Researcher: The target is an OmpH family outer membrane protein from Saprospirales.

Target sequence: MKHWIKNSALAMAFLTLALVGAQAQKFGYVNSAALIAELPEVKQADATIEALQKQLQKKGQEMVQKFQADYAEVQRKADNGELSPKQQEEEAKRLEAEQTKIEQFEQESMQQIQAKRNELLKPIYDKVNQAMKEVAEENGFQFIFDQSVLLYFDPTADATPLIKKKLGIS

Starting minibinder: SPRLALLVMLLMARRILGQVPGLSRREIERLAREIVAEVDREKGGGPDMEVFEEARRRVRAAKERLLAAQ

Backbone model:
């Protein structure tokens, strides 16, 4: 009588341990690069960033063209003897200041592009992360790995189609 | 005139090299003159924007090397 109770308790303990282990082993993976590339919001963000880059490049080119024109005019006056040594120094300082503004604009432009990229991409990443969380909860995944870090993956663990459906792109 | 181009490049070189902590005024002037003279010799010291851009590129490279050495 005590023997079958002990054997039943050991069997129930083993069964519960197996169930816990099975739940801890469920994982998924996602091809995050492919997923992100398909999002309409990413395509819109890329187009916005490209337009900003072109706008800033055009303004930078206009600043350079203005410098070249201003330099050519000062050069003409200097070559024609129209400027004293003091006036040449004053004009050179103004031309150097124009160069400094171009340099500052280039630095500010790079910062503006980076800031715009972060502004547009952050809510997209937040949306994708929330979709992954919901898919994990609905499907019992304790982990969703990026496919790029896996040497081998079973196609049945691919969460990408589920995440795409959650995001409305499939 | 070659004088104008040299003066603008020297002013730019002094400004950029002046951003290096601990670099003396004499050292700034020596380096600025050396770099500008090299560009003038190689590019002919014309009003070409390419000449100014090359001088600026070399001065920035010199600044970065000096900062890395500190």

Modeller: All structures and outcomes here are computed predictions, not measurements.

Researcher: The first trial is R3F. The binder's Arg3, in helix 1, only grazes the target's Gln88. Is this version predicted to bind better than the starting design, our baseline?

Modeller: No, they are on par, so the baseline stays. Phe3 also just brushes Gln88, which suggests that the ring finds little surface to cover.

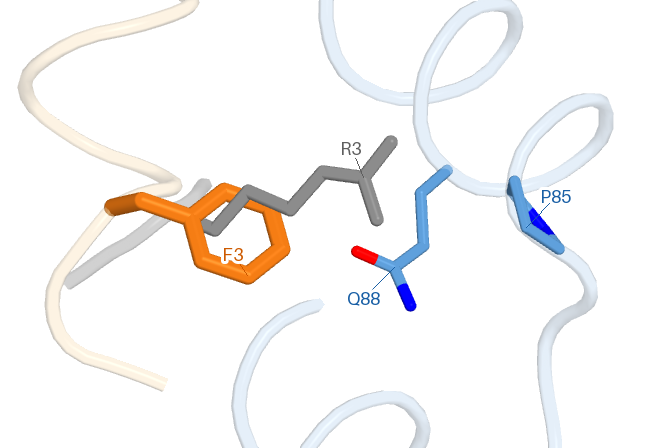
R3F near the target's Pro85 and Gln88, with the old side chain gray, the new one orange and target residues blue. In every panel, a dashed line is a polar contact in that particular model; the discussion ignores those that don't recur across predictions.

Researcher: The binder's Val8, in helix 1, rests against the target's Ala92 and Leu95. Where does V8A stand relative to the baseline?

Modeller: Far behind in predicted binding. The variant has no reliable placement on the target. Alanine lacks two of valine's methyl groups and probably leaves this hydrophobic contact underfilled.

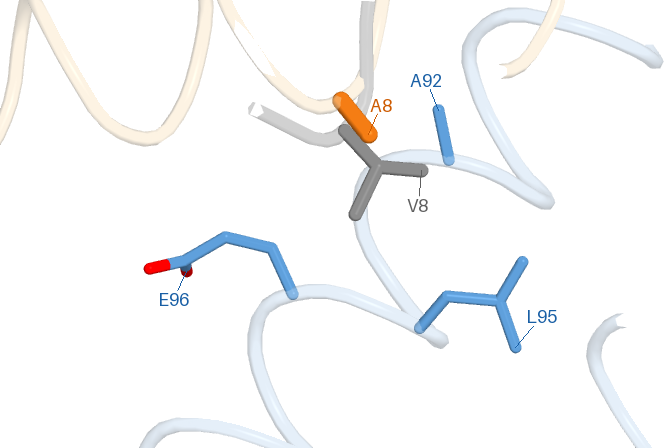
V8A beside the target's Ala92, Leu95 and Glu96.

Researcher: Would V8R, replacing that same valine against Ala92 and Leu95, make binding worse or better?

Modeller: Much worse, by prediction, again without a dependable pose. Arginine likely brings a charge that is costly to bury against these nonpolar side chains.

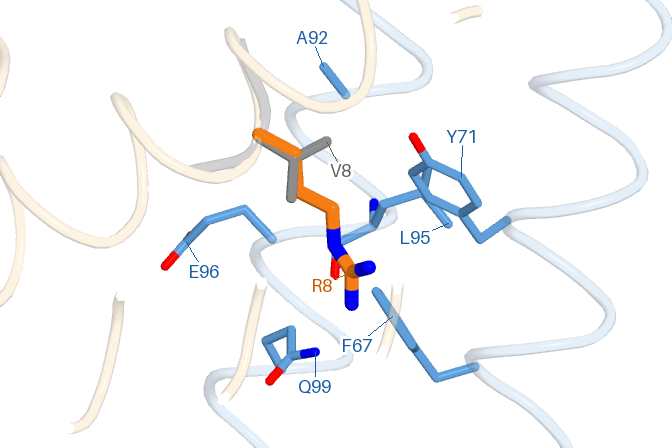
V8R laid onto the baseline's pose, among the target's Phe67, Tyr71, Ala92, Leu95, Glu96 and Gln99.

Researcher: Further along helix 1, Arg15 forms salt bridges with the target's Glu96 and Glu103, and both touches and hydrogen-bonds to Thr100. Is binding impaired by R15Q?

Modeller: Yes, predicted binding is severely impaired, and no clear bound arrangement emerges. Glutamine can hydrogen-bond, but it is shorter and neutral, so it presumably cannot replace a positive charge between two glutamates.

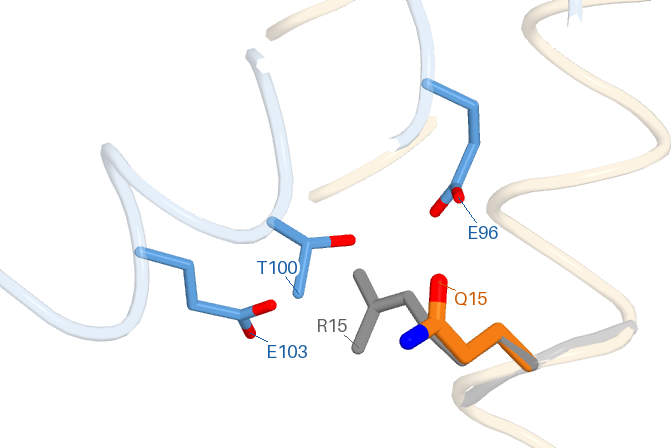
R15Q laid onto the baseline's pose, with the target's Glu96, Thr100 and Glu103.

Researcher: Ala5, in the binder's helix 1, makes a backbone hydrogen bond to the target's Tyr71. With A5F, would the binder hold on more firmly?

Modeller: No, it is expected to hold less firmly. Its position on the target becomes uncertain. A bulky ring may obstruct the close approach that the backbone needs to reach Tyr71.

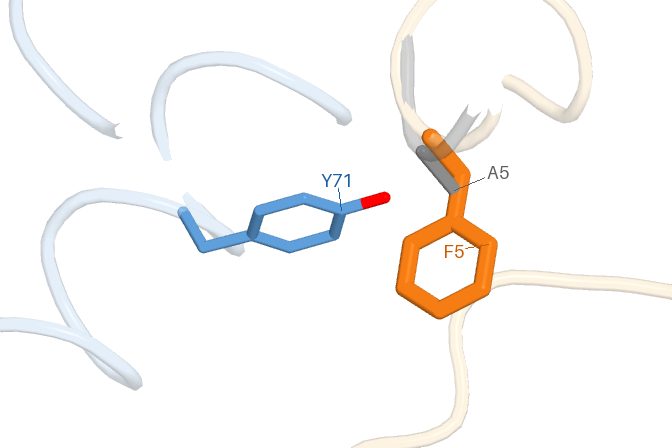
A5F beside the target's Tyr71.

Researcher: Pro2, in the binder's opening loop, has no lasting contact with the target. Should I prioritize P2S when choosing binders to make?

Modeller: Yes, predicted binding rises sharply, and P2S joins the baseline. Ser2 has no lasting contact here either, but the neighbouring Arg3 gains a hydrogen bond to the target's Gln88. Removing proline's backbone constraint may let the start of helix 1 settle better, though the contacts alone hardly explain so large a gain.

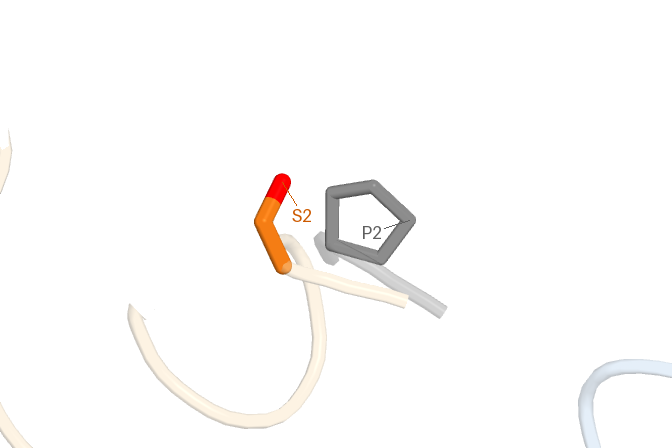
P2S, with no target residue close enough to be drawn.

Researcher: R3Y replaces the binder's Arg3, now hydrogen-bonded to the target's Gln88. Is that version a better binder than the baseline?

Modeller: No, the predictions put them on par. Tyr3 lies against Gln88, so packing may compensate for the lost hydrogen bond. Arg3 stays.

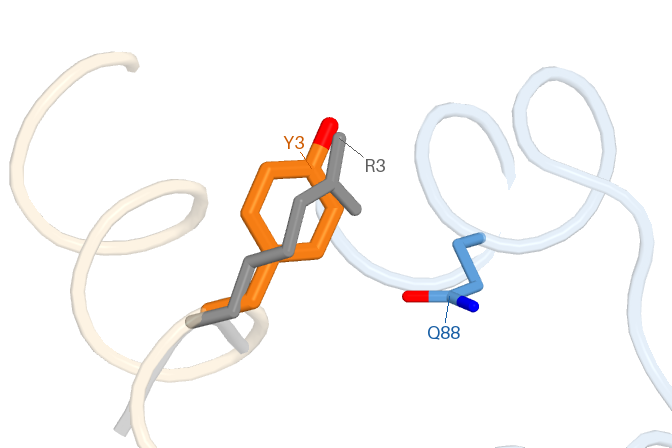
R3Y beside the target's Gln88.

Researcher: With Ser2 in place, the binder's Val8 touches the target's Ala92, Leu95 and Glu96. Where does V8R stand against this baseline?

Modeller: Far behind in the predictions, with no trustworthy pose. Even with Glu96 nearby as a possible partner, the site appears too nonpolar for arginine.

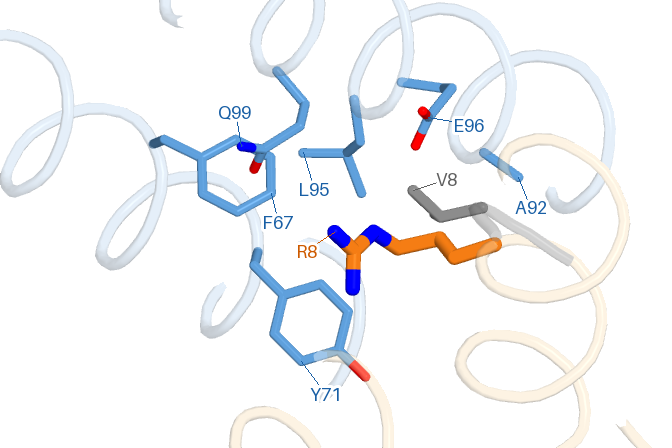
V8R among the target's Phe67, Tyr71, Ala92, Leu95, Glu96 and Gln99.

Researcher: Ser1, at the binder's tip, hydrogen-bonds through its backbone to the target's Gln75. Would S1H make binding worse or better?

Modeller: Neither, as modelled, so Ser1 stays. His1 keeps no consistent contact, and the backbone bond from the binder's Ala5 to the target's Tyr71 also disappears. Neither bond seems essential.

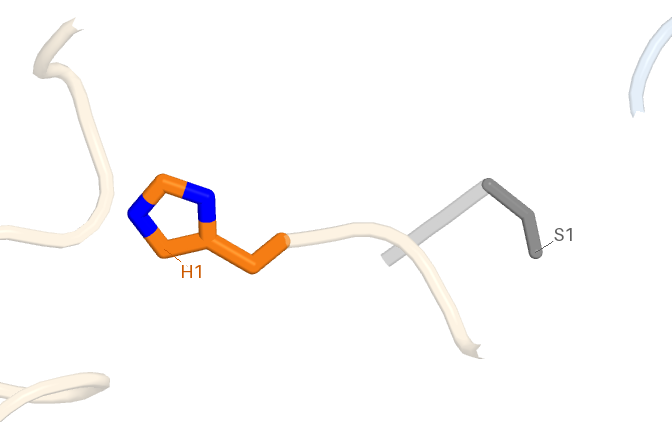
S1H, with the old binder laid onto the new pose and no target residue near enough to be drawn.

Researcher: In the binder's helix 3, Phe52 sits against the target's Phe67, Tyr71 and Gln99. Is binding impaired by F52M?

Modeller: Not at all; predicted binding is enhanced, and F52M is carried forward. Met52 keeps Phe67 and Tyr71 but gives up Gln99. Its flexible, nonpolar chain may fit the two aromatic rings more comfortably than a rigid phenyl group does.

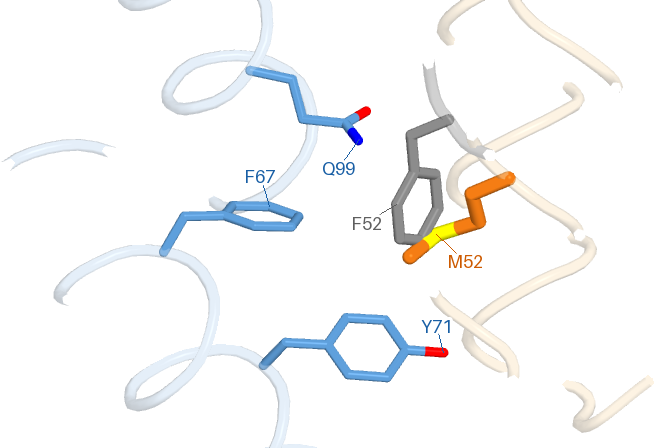
F52M with the target's Phe67, Tyr71 and Gln99.

Researcher: The binder's Leu4, in helix 1, nestles among the target's Tyr71, Val74, Gln75, Ala92 and Leu95. Would L4V give a firmer hold?

Modeller: No, the expected hold is about as firm as before, and Leu4 stays. Val4 touches the target's Val74 and Gln88. Elsewhere, the binder's Arg3 gains a salt bridge to the target's Glu89, the binder's Leu7 meets that same glutamate, and Ala5 trades its backbone bond to Tyr71 for packing. These adjustments may offset valine's shorter reach.

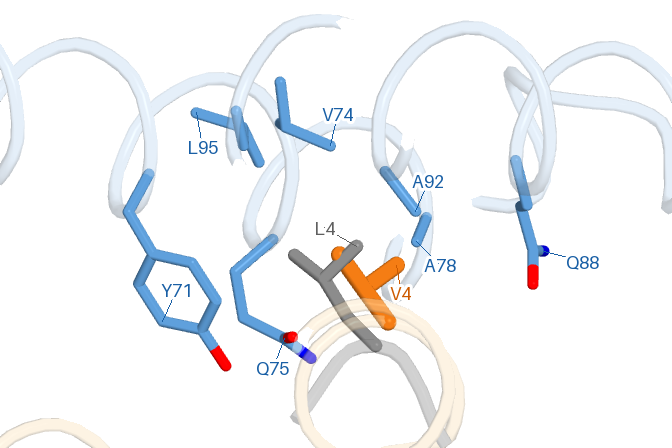
L4V among the target's Tyr71, Val74, Gln75, Gln88, Ala92 and Leu95.

Researcher: L4H puts histidine in place of that leucine, in the same largely hydrophobic patch. Should I prioritize it?

Modeller: No, deprioritize it; predicted binding falls steeply. The binder cannot be placed with confidence. Histidine's polar ring probably sheds water here without finding suitable hydrogen-bond partners.

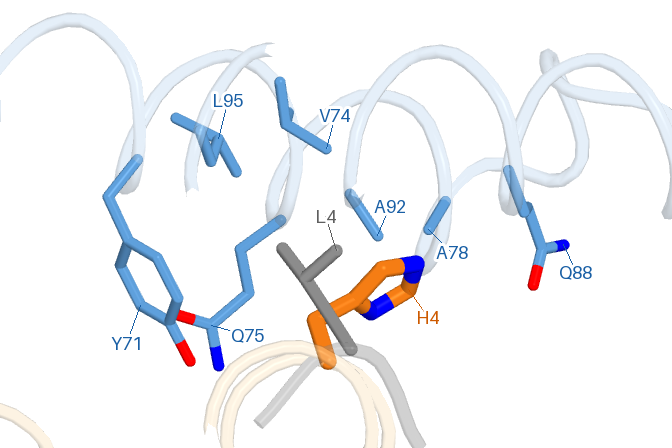
L4H among the target's Tyr71, Val74, Gln75, Gln88, Ala92 and Leu95.

Researcher: Leu11, midway along the binder's helix 1, lies against the target's Ala92, Lys93 and Glu96. Is the L11P version a better binder than the baseline?

Modeller: No, it is predicted to be poorer. Pro11 retains only the Glu96 contact. Lost packing is a likely cause, and proline, which lacks a backbone amide hydrogen, may also distort the helix.

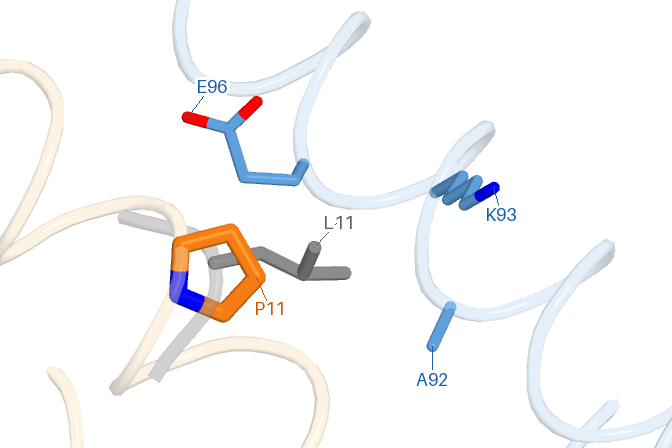
L11P with the target's Ala92, Lys93 and Glu96.

Researcher: In the current baseline, the binder's Val8 contacts the target's Ala92 and Leu95. Where does V8F stand?

Modeller: Ahead in predicted binding, so it becomes the baseline. Phe8 no longer touches Ala92, but keeps Leu95 and reaches the target's Phe67, Glu96 and Gln99. The large nonpolar ring plausibly fills space that valine leaves open, outweighing the loss of a salt bridge between the binder's Arg60 and the target's Glu103.

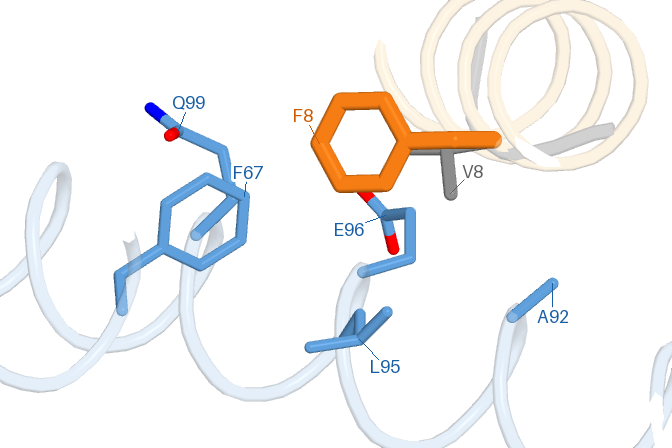
V8F among the target's Phe67, Ala92, Leu95, Glu96 and Gln99.

Researcher: The binder's Leu4 still touches the target's Tyr71, Val74, Gln75, Ala92 and Leu95. Would L4I make binding worse or better?

Modeller: Neither, by prediction, so the baseline keeps leucine. Ile4 meets the target's Tyr71, Val74 and Gln88. The binder's Ser2 gains a hydrogen bond to Tyr71, while its Arg3 touches the target's Pro85 and hydrogen-bonds to that residue's backbone. The patch seems to accept different branched hydrophobic shapes as nearby contacts adjust.

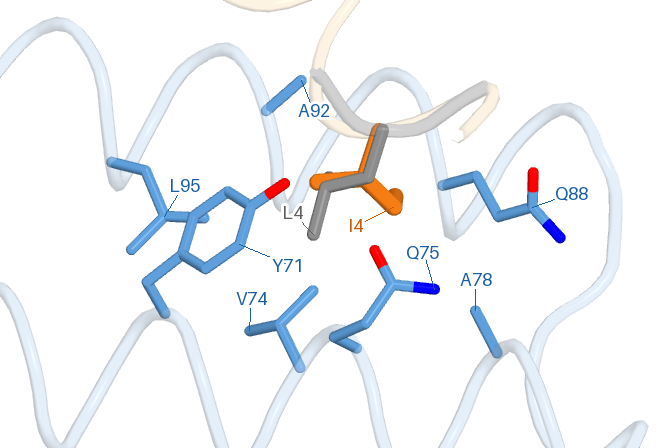
L4I among the target's Tyr71, Val74, Gln75, Gln88, Ala92 and Leu95.

Researcher: R3E reverses the charge of the binder's Arg3, which hydrogen-bonds to the target's Gln88. Is binding impaired?

Modeller: No, predicted binding is preserved, and the baseline is unchanged. Glu3 leans on Gln88 without the hydrogen bond, suggesting that charge matters little at this position.

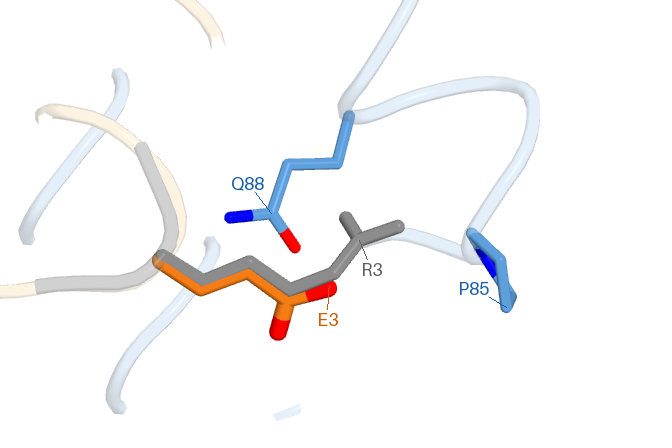
R3E near the target's Pro85 and Gln88.

Researcher: With R3N replacing that same arginine bonded to Gln88, would the binder hold on more firmly?

Modeller: No, it is modelled to hold about as firmly as before, so Arg3 remains. Asn3 also hydrogen-bonds to Gln88, but variants without that bond fare similarly, so it probably contributes little.

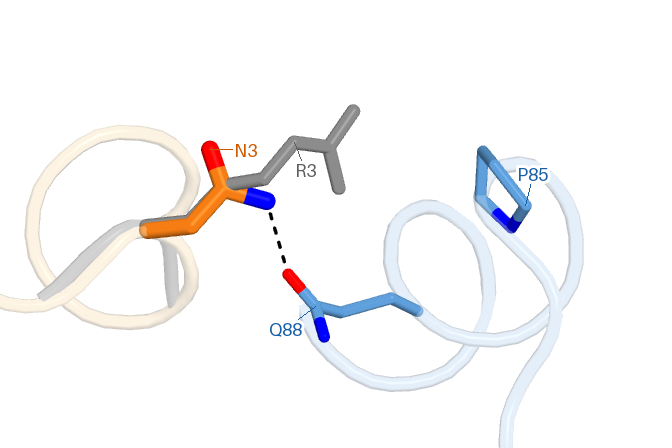
R3N near the target's Pro85 and Gln88.

Researcher: Which design ranks best overall?

Modeller: The one carrying P2S/V8F/F52M. Its predicted binding is far better than the starting design's, and its interface is modelled with confidence.

Its sequence: SSRLALLFMLLMARRILGQVPGLSRREIERLAREIVAEVDREKGGGPDMEVMEEARRRVRAAKERLLAAQ

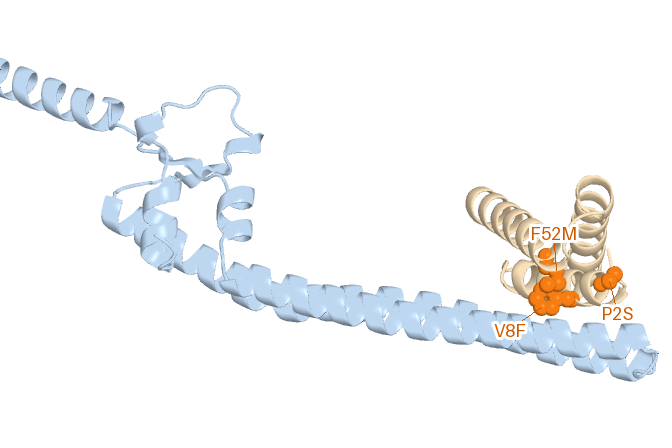
The whole final complex, with the target pale blue, the binder pale orange and the side chains changed by P2S/V8F/F52M as orange spheres.

Researcher: What does this target want from a binder?

Modeller: The predictions favor nonpolar packing on the target's helices, with a positive charge facing the adjoining acidic patch. On the binder's helix 1, position 4 suits leucine, isoleucine or valine near the target's Val74. Position 8 does best with phenylalanine among the residues tried, reaching the target's Phe67 and Leu95. The binder's Leu11 covers Ala92, Lys93 and Glu96, and its Arg15 pairs with Glu96 and Glu103.

On helix 3, methionine is favored over phenylalanine at position 52, against the target's Phe67 and Tyr71. In the opening loop, serine is favored over proline at position 2, and in the final complex it hydrogen-bonds to the target's Gln75. The binder's Leu7, Met12, Asp48, Met49 and Arg56 also make contacts there, but no trial tests them.

The predictions argue against alanine or arginine at binder position 8, histidine at 4, phenylalanine in place of the small Ala5, proline at 11, and glutamine in place of the charged Arg15. Position 3 accepts every residue tried and position 1 accepts histidine, with little change in predicted binding.